The binder, a nanobody, covered an exposed β-strand and the neighbouring helical surface of a HicB-like antitoxin domain-containing protein. The strand offered backbone hydrogen bonds, while the helical surface ran from a hydrophobic patch to a cluster of acidic side chains. All structures and effects described here were computed, not measured.

Target sequence: MKTVKFRIYYDGEYWVAEGIDVSIYTQGKSLDELMKNLKEAVELHFEDDLKSGESIKILSFSEIEVSGVV

Starting nanobody: EVQLVESGGGLVQPGGSLRLSCAASGFTFSNYWMSWVRQAPGKGLEWIGRINYRGYTAYNPSLKSLVTISRDNSKNTLYLQMNSLRAEDTATYYCARLAFIYIPGLGIEIVPGYWGQGTTVTVSS

Predicted complex (target, then binder):
């Protein structure tokens, strides 16, 4: 089993997932769309591993800014 | 910090061979897809090929018979072997760390995320 790590953040237009120590980027207009796209990106990137029966775990870290306006 | 430093360029005669090296630091080299690209004077960028984290390669069809990309993960080094060089192979050669970009509807893009400074190869008599 292989664990792949992602940083998740909003860039002002899209929610973004960037791999930590792996070369994968994807995005979505919402967090739900992002997570769907991220699963698909991991499936495509690691297709050979998955075909051999290896499983992939996604571990994500979200960066969310909370403004002190209130 | 991510660093990519190309070396091994220089003057070579037509028909000669040359091996370029790219020293990588600041990241876990063995986890990343890597690529070579080149830019001839006054021309745009030309993709040479890539090598993924498992060592599988893909090449520009027009260059496939002339080039070999390899990697040595124990030395954090990417290589480009070039054979049967011609004057048209005169260019600056760049090492790149690739990003795997997935955007549904557009498909998969594998694009440079970081670039080296390049090493210049001149093929001349």
């Amino acid at each position: 089993m292989k664990t792949v790590k992602f940083r998740i953040y909003y860039d002002g237009e899209y929610w973004v997932a960037e791999g930590i120590d792996v070369s994968i980027y994807t995005q979505g207009k919402s967090l739900d769309e992002l997570m769907k796209n991220l699963k698909e990106a991991v499936e495509l990137h690691f297709e050979d591993d998955l075909k051999s029966g290896e499983s992939i775990k996604i571990l994500s870290f979200s960066e969310i800014e909370v403004s002190g306006v209130v | 910090e991510v660093q990519l430093v190309e070396s091994g360029g220089g003057l070579v005669q037509p028909g000669g061979s040359l091996r370029l090296s790219c020293a990588a630091s600041g990241f876990t080299f063995s986890n990343y897809w890597m690529s070579w690209v080149r830019q001839a004077p006054g021309k745009g960028l030309e993709w040479i090929g890539r090598i993924n984290y498992r060592g599988y390669t893909a090449y520009n069809p027009s260059l496939k018979s002339l080039v070999t990309i390899s990697r040595d993960n124990s030395k954090n080094t990417l290589y480009l072997q070039m054979n049967s060089l011609r004057a048209e192979d005169t260019a600056t050669y760049y090492c790149a760390r690739l990003a795997f970009i997935y955007i549904p509807g557009l498909g998969i893009e594998i694009v440079p995320g970081y670039w080296g400074q390049g090493t210049t190869v001149t093929v001349s008599s």

Residues were numbered sequentially along each chain. At the start, F100 and Y102 of the binder's CDR3 paired with the backbone of target S23 and Y25. CDR1 spanned target D21 to S23 and H45, and CDR2 faced the acidic D48 and D49. Each step mutated the incumbent, the best design so far, and was judged against it.

The first step was W33→R + F100→I. Both aromatic rings had rested on target H45, and F100 also on I24 and L44. The pair was predicted to be deleterious, and the model could not place the binder reliably. Loss of aromatic packing was a likely cause, though neither mutation could be blamed alone.

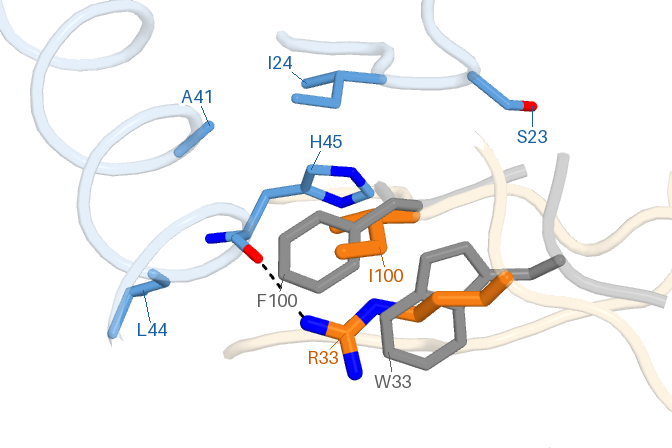
W33→R + F100→I near target I24, L44 and H45, with old side chains gray, new ones orange and target residues blue. Dashes in these pictures mark polar contacts in a single prediction; the discussion ignores those that don't recur across predictions.

Y56→T replaced a CDR2 tyrosine that only grazed target D48. Predicted affinity was much higher, and the variant became the incumbent. T56 hydrogen-bonded to D48, binder W33 bonded to the backbone of target H45, and binder A99 met target Y25, although Y102 lost its bonds to target T26 and E40. A short polar side chain probably suited the carboxylate better and let the whole interface resettle.

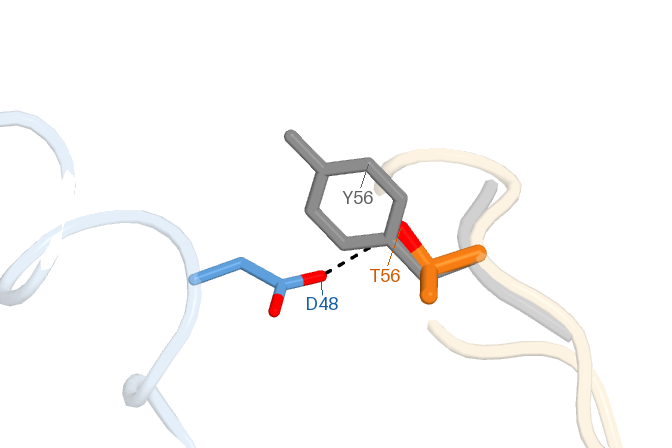
Y56→T beside target D48, with the old binder laid onto the new pose.

In T28→I + L106→R, the threonine had by now only brushed target D21, and the leucine had no lasting partner. The variant came out ahead in the prediction, and both mutations were kept. I28 lay against D21 and binder T56 against target D48, while R106 stayed free. Either added packing or a positive charge facing an acidic target could have helped.

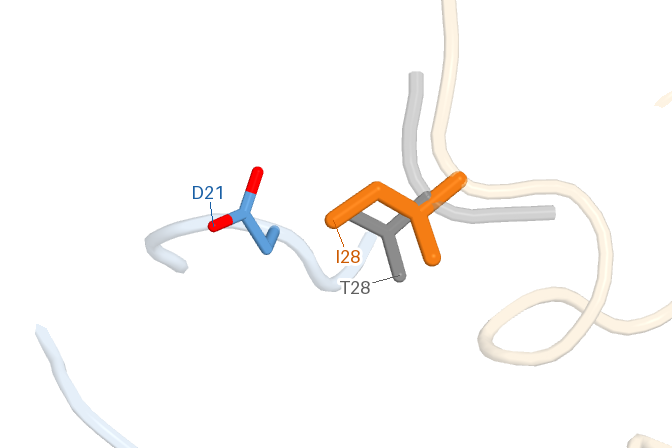
T28→I beside target D21.

Y102→F removed the hydroxyl from a residue that paired with the backbone of target Y25 and leaned on T26 and N37. It was predicted to be neutral and was not kept. Phenylalanine preserved those contacts, suggesting that the hydroxyl was dispensable.

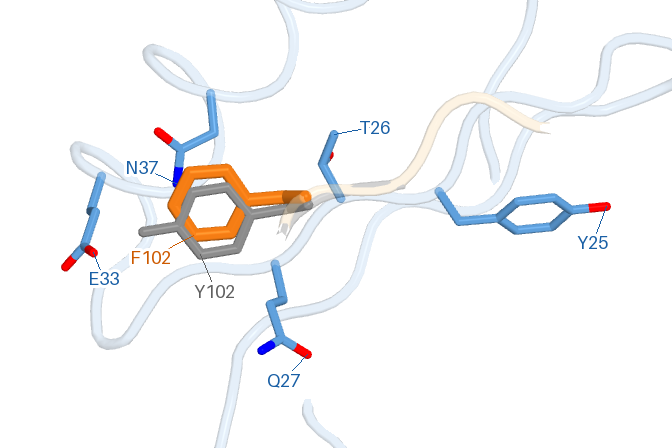
Y102→F near target Y25, T26 and N37.

I28→K put a positive charge where isoleucine had touched target D21. Predicted affinity was about the same, and I28 stayed. The lysine formed no salt bridge or other steady contact, so packing here apparently mattered little.

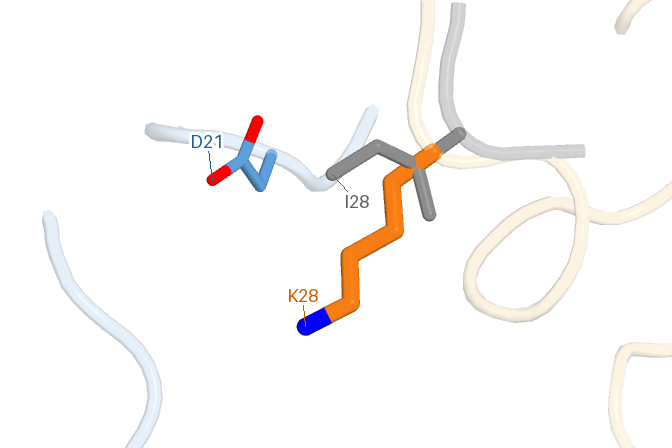
I28→K beside target D21.

Y32→E replaced a CDR1 tyrosine that lay across target D21, V22 and S23 and bonded to the V22 backbone. The variant was more likely to bind, by the model, and took over as incumbent. E32 still touched V22 and hydrogen-bonded to both the backbone and side chain of S23. Binder N31 gained bonds to target K2 and H45, while I28 left D21. The carboxylate, a good acceptor, seemed well matched to the donors of S23.

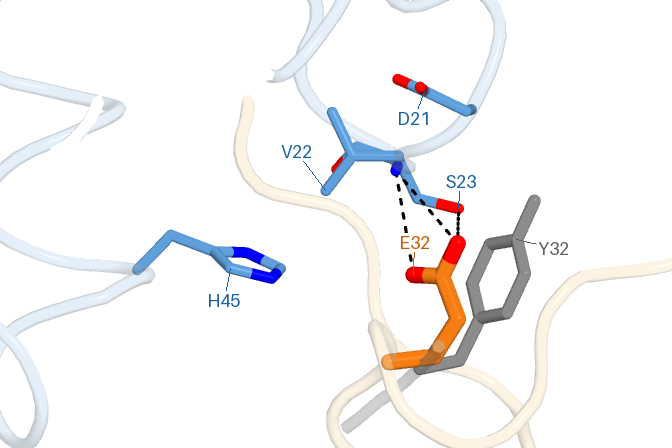
Y32→E among target D21, V22, S23 and H45.

Y53→D altered a CDR2 tyrosine that rested on target F46 and D49 and hydrogen-bonded to both and to the D48 backbone. It came out level in the prediction and was set aside. D53 kept touching F46 and formed a salt bridge with target K2, a gain perhaps offset by repulsion from D49.

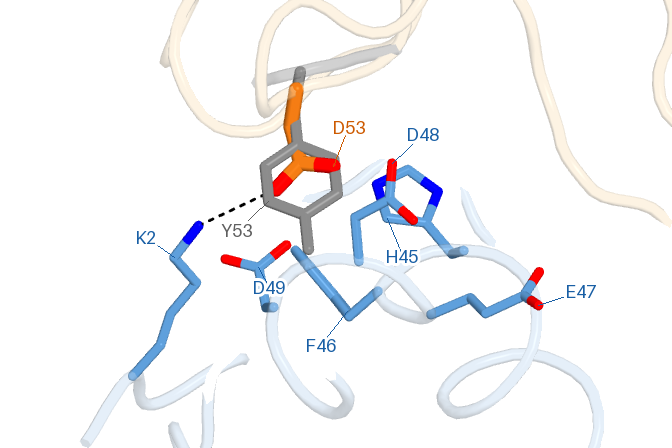
Y53→D near target K2, F46 and D49.

Y102→S removed the ring that lay against target T26 and N37. The predicted effect was neutral, leaving the incumbent in place. Serine lost N37 but kept the backbone pairing with target Y25 and added hydrogen bonds to Q27. The position appeared to work mainly through its main chain.

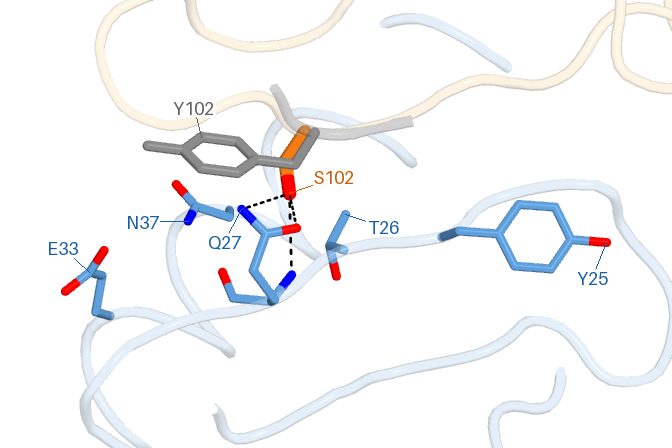
Y102→S near target Y25, T26, Q27 and N37.

T56→N exchanged a hydrogen-bond partner of target D48. The variant was about as likely to bind, by the model, and T56 remained. Asparagine also bonded to D48, so either small donor seemed to serve.

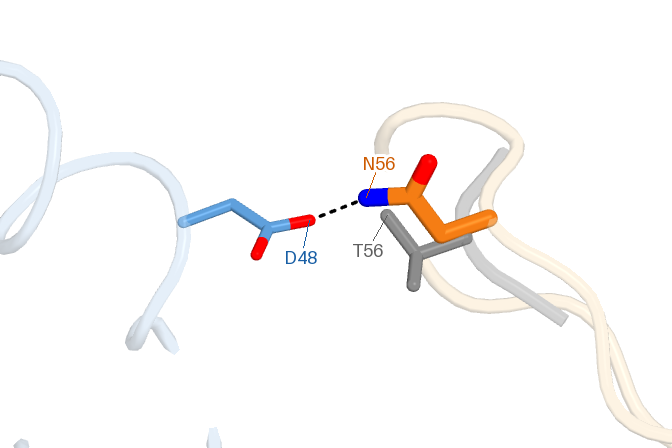
T56→N beside target D48.

Y53→N substituted an amide for the tyrosine engaging target F46, D48 and D49. Predicted affinity hardly moved, and the incumbent stood. N53 retained only a hydrogen bond to D49, implying that the tyrosine's wider contacts added little.

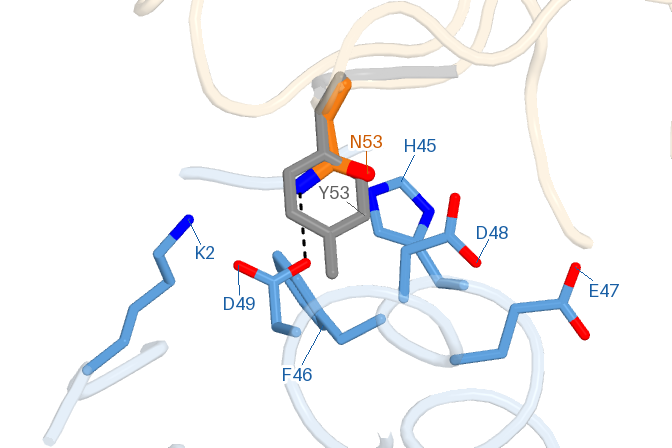
Y53→N near target F46, D48 and D49.

Y53→N + T56→S repeated that mutation and trimmed the threonine bonded to target D48. The pair was predicted to be neutral and was not adopted. N53 again bonded to D49, while S56 scarcely reached D48. The earlier gain at position 56 may therefore have owed more to removing tyrosine's bulk than to the new bond.

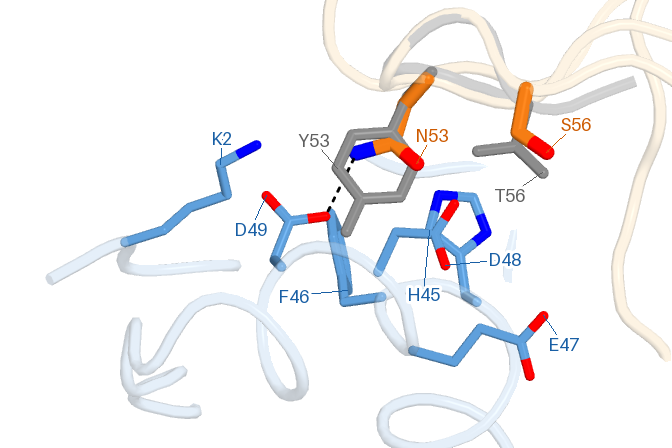
Y53→N + T56→S near target F46, D48 and D49.

E32→Y + I108→L changed the glutamate bonded to target S23 and a CDR3 isoleucine resting on target A41 and L44. The variant came out behind in the prediction and was dropped. L108 kept those contacts and added target E40, but Y32 lacked the S23 bonds, and binder N31 lost its bonds to K2 and H45. The reversal at position 32 was the likelier cause, given the earlier single mutation there.

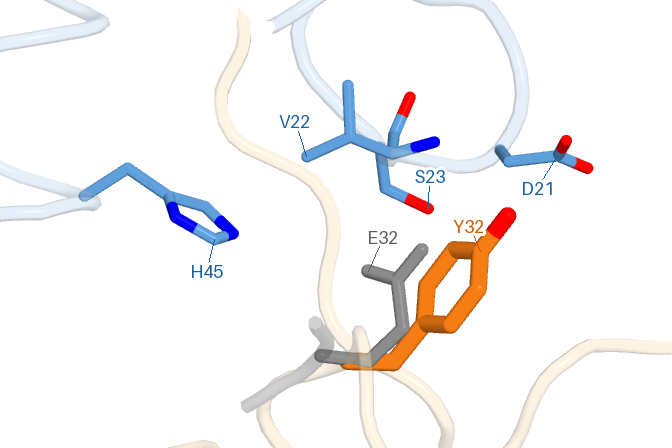
E32→Y among target D21, V22, S23 and H45.

Y53→D + T57→A replaced the tyrosine on target F46 and D49 together with a threonine that had no stable contact. Predicted affinity was essentially unchanged, and neither was kept. D53 again bridged to target K2 while sitting near D49, and A57 stayed clear of the target, consistent with a minor role.

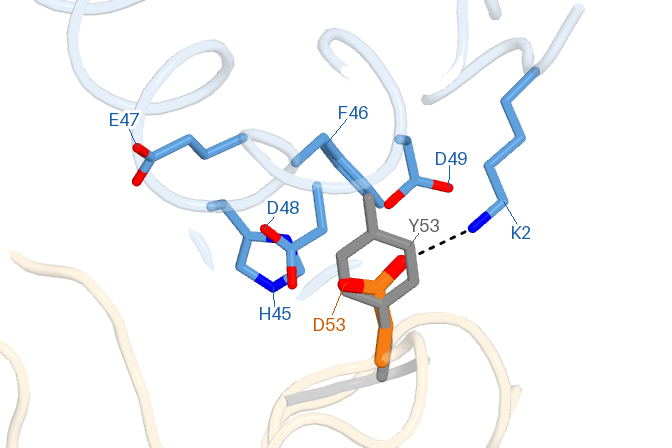
Y53→D near target K2, F46 and D49.

Y53→K placed a cation where the ring had met target F46 and D49. It was predicted to be deleterious, so Y53 stayed. K53 nevertheless formed a salt bridge with D49 and touched H45 and F46. Binder N31 lost its bond to target K2, but neutral variants had lost it too. Repulsion from K2 or the cost of desolvating lysine may have outweighed the bridge.

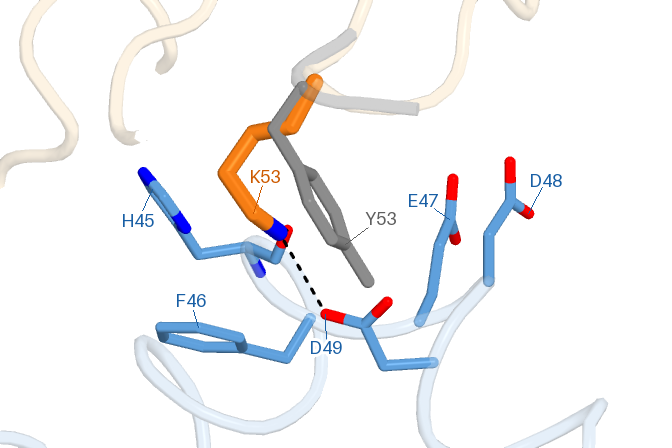
Y53→K near target H45, F46 and D49.

E32→Q removed the charge from the residue that touched target V22 and bonded to S23. Predicted affinity was lower, and E32 was retained. Glutamine held only the bond to the S23 backbone. Since the two side chains are similar in size, the carboxylate itself probably mattered.

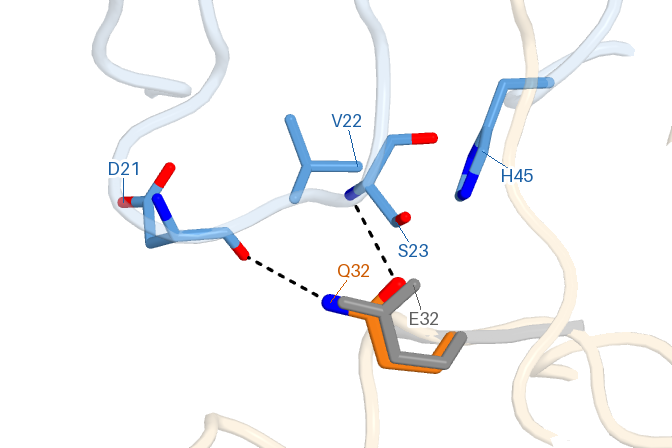
E32→Q among target D21, V22, S23 and H45.

N31→Y enlarged a residue that hydrogen-bonded to target K2, D21 and H45. The variant drew level in the prediction and did not displace the incumbent. Y31 lay against target K2, V4, D21 and F46, bonded to the T3 backbone and kept its main-chain bond to H45. New packing apparently balanced the lost polar contacts.

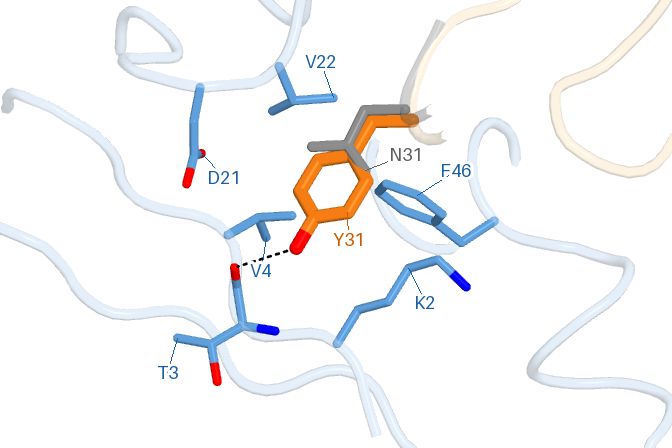
N31→Y near target K2, T3, V4, D21 and F46.

N52→D + Y53→V changed an asparagine bonded to target D48 and the tyrosine on target F46 and D49. By the model, the variant was less likely to bind, and it was discarded. D52 set a negative charge beside D48, and V53 touched only F46. Repulsion and lost hydrogen bonds were both plausible causes that this step could not separate.

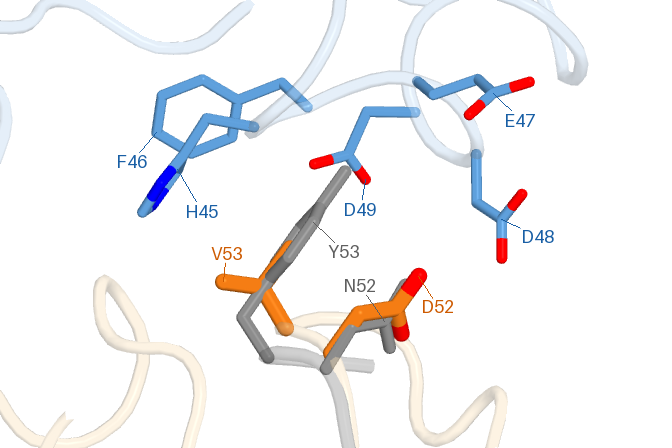
N52→D + Y53→V near target F46, D48 and D49.

I101→V shortened a CDR3 side chain lying on target Y25. It was predicted to be neutral and was not carried forward. Valine hardly reached the ring, suggesting that this packing contributed little.

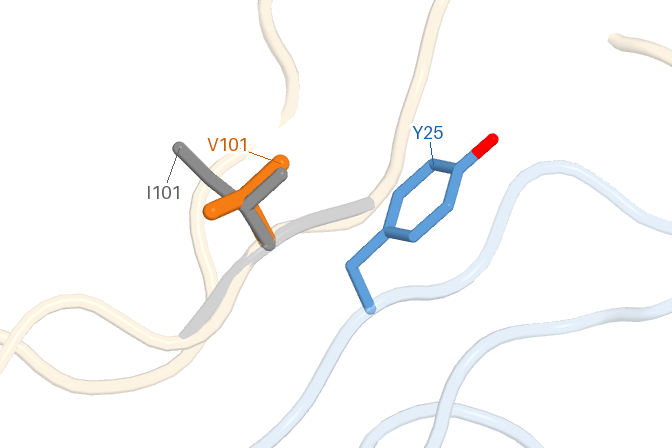
I101→V beside target Y25.

L98→S replaced a CDR3 leucine in marginal contact with target S23. Predicted affinity fell, and L98 stayed. Serine's contact was equally marginal, so the interface did not explain the result. Leucine may have supported the shape of the loop.

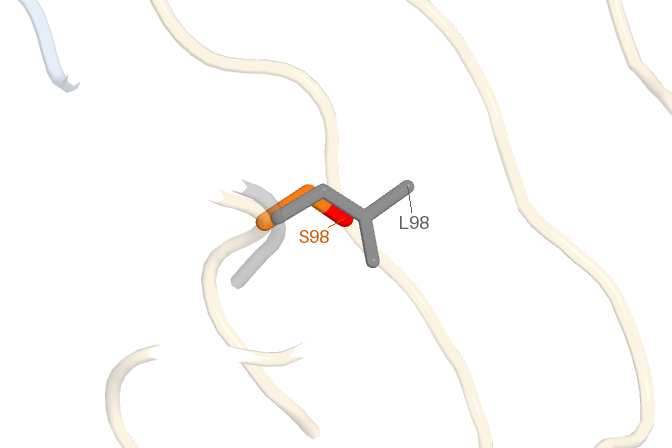
L98→S in the binder, with no target residue close enough to be drawn.

The best design overall carried T28→I + Y32→E + Y56→T + L106→R. It came out far ahead of the start in the prediction, with a confidently modelled interface.

Final nanobody: EVQLVESGGGLVQPGGSLRLSCAASGFIFSNEWMSWVRQAPGKGLEWIGRINYRGTTAYNPSLKSLVTISRDNSKNTLYLQMNSLRAEDTATYYCARLAFIYIPGRGIEIVPGYWGQGTTVTVSS

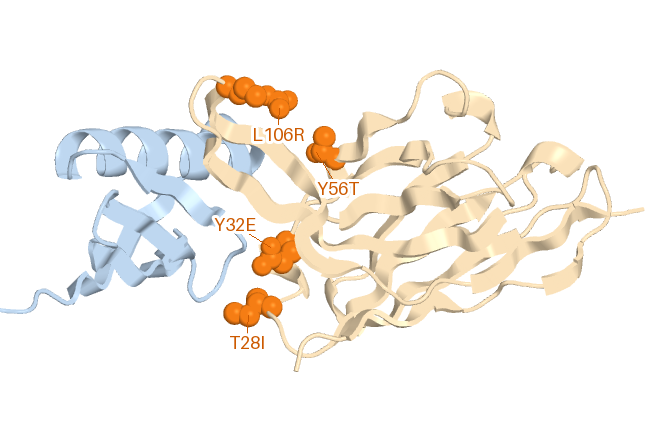
The final complex, with the target pale blue, the binder pale orange and side chains that differ from the start as orange spheres.

The predictions favored a binder whose CDR3 backbone, at positions 100 and 102, paired with the target strand at S23 and Y25, while binder W33, F100 and I108 covered the patch formed by target I24, A41, L44 and H45. They favored glutamate at binder position 32, facing target S23, and a small polar residue at 56, facing D48. Binder N52 and R54 complemented the acidic cluster with a hydrogen-bond donor and a positive charge. Binder positions 28, 31, 57, 101 and 102 tolerated the alternatives tried, and 53 accepted tyrosine, asparagine or aspartate. The model disfavored tyrosine at 56, tyrosine or glutamine at 32, lysine at 53, serine at 98, aspartate at 52 combined with valine at 53, and the joint loss of the rings at 33 and 100.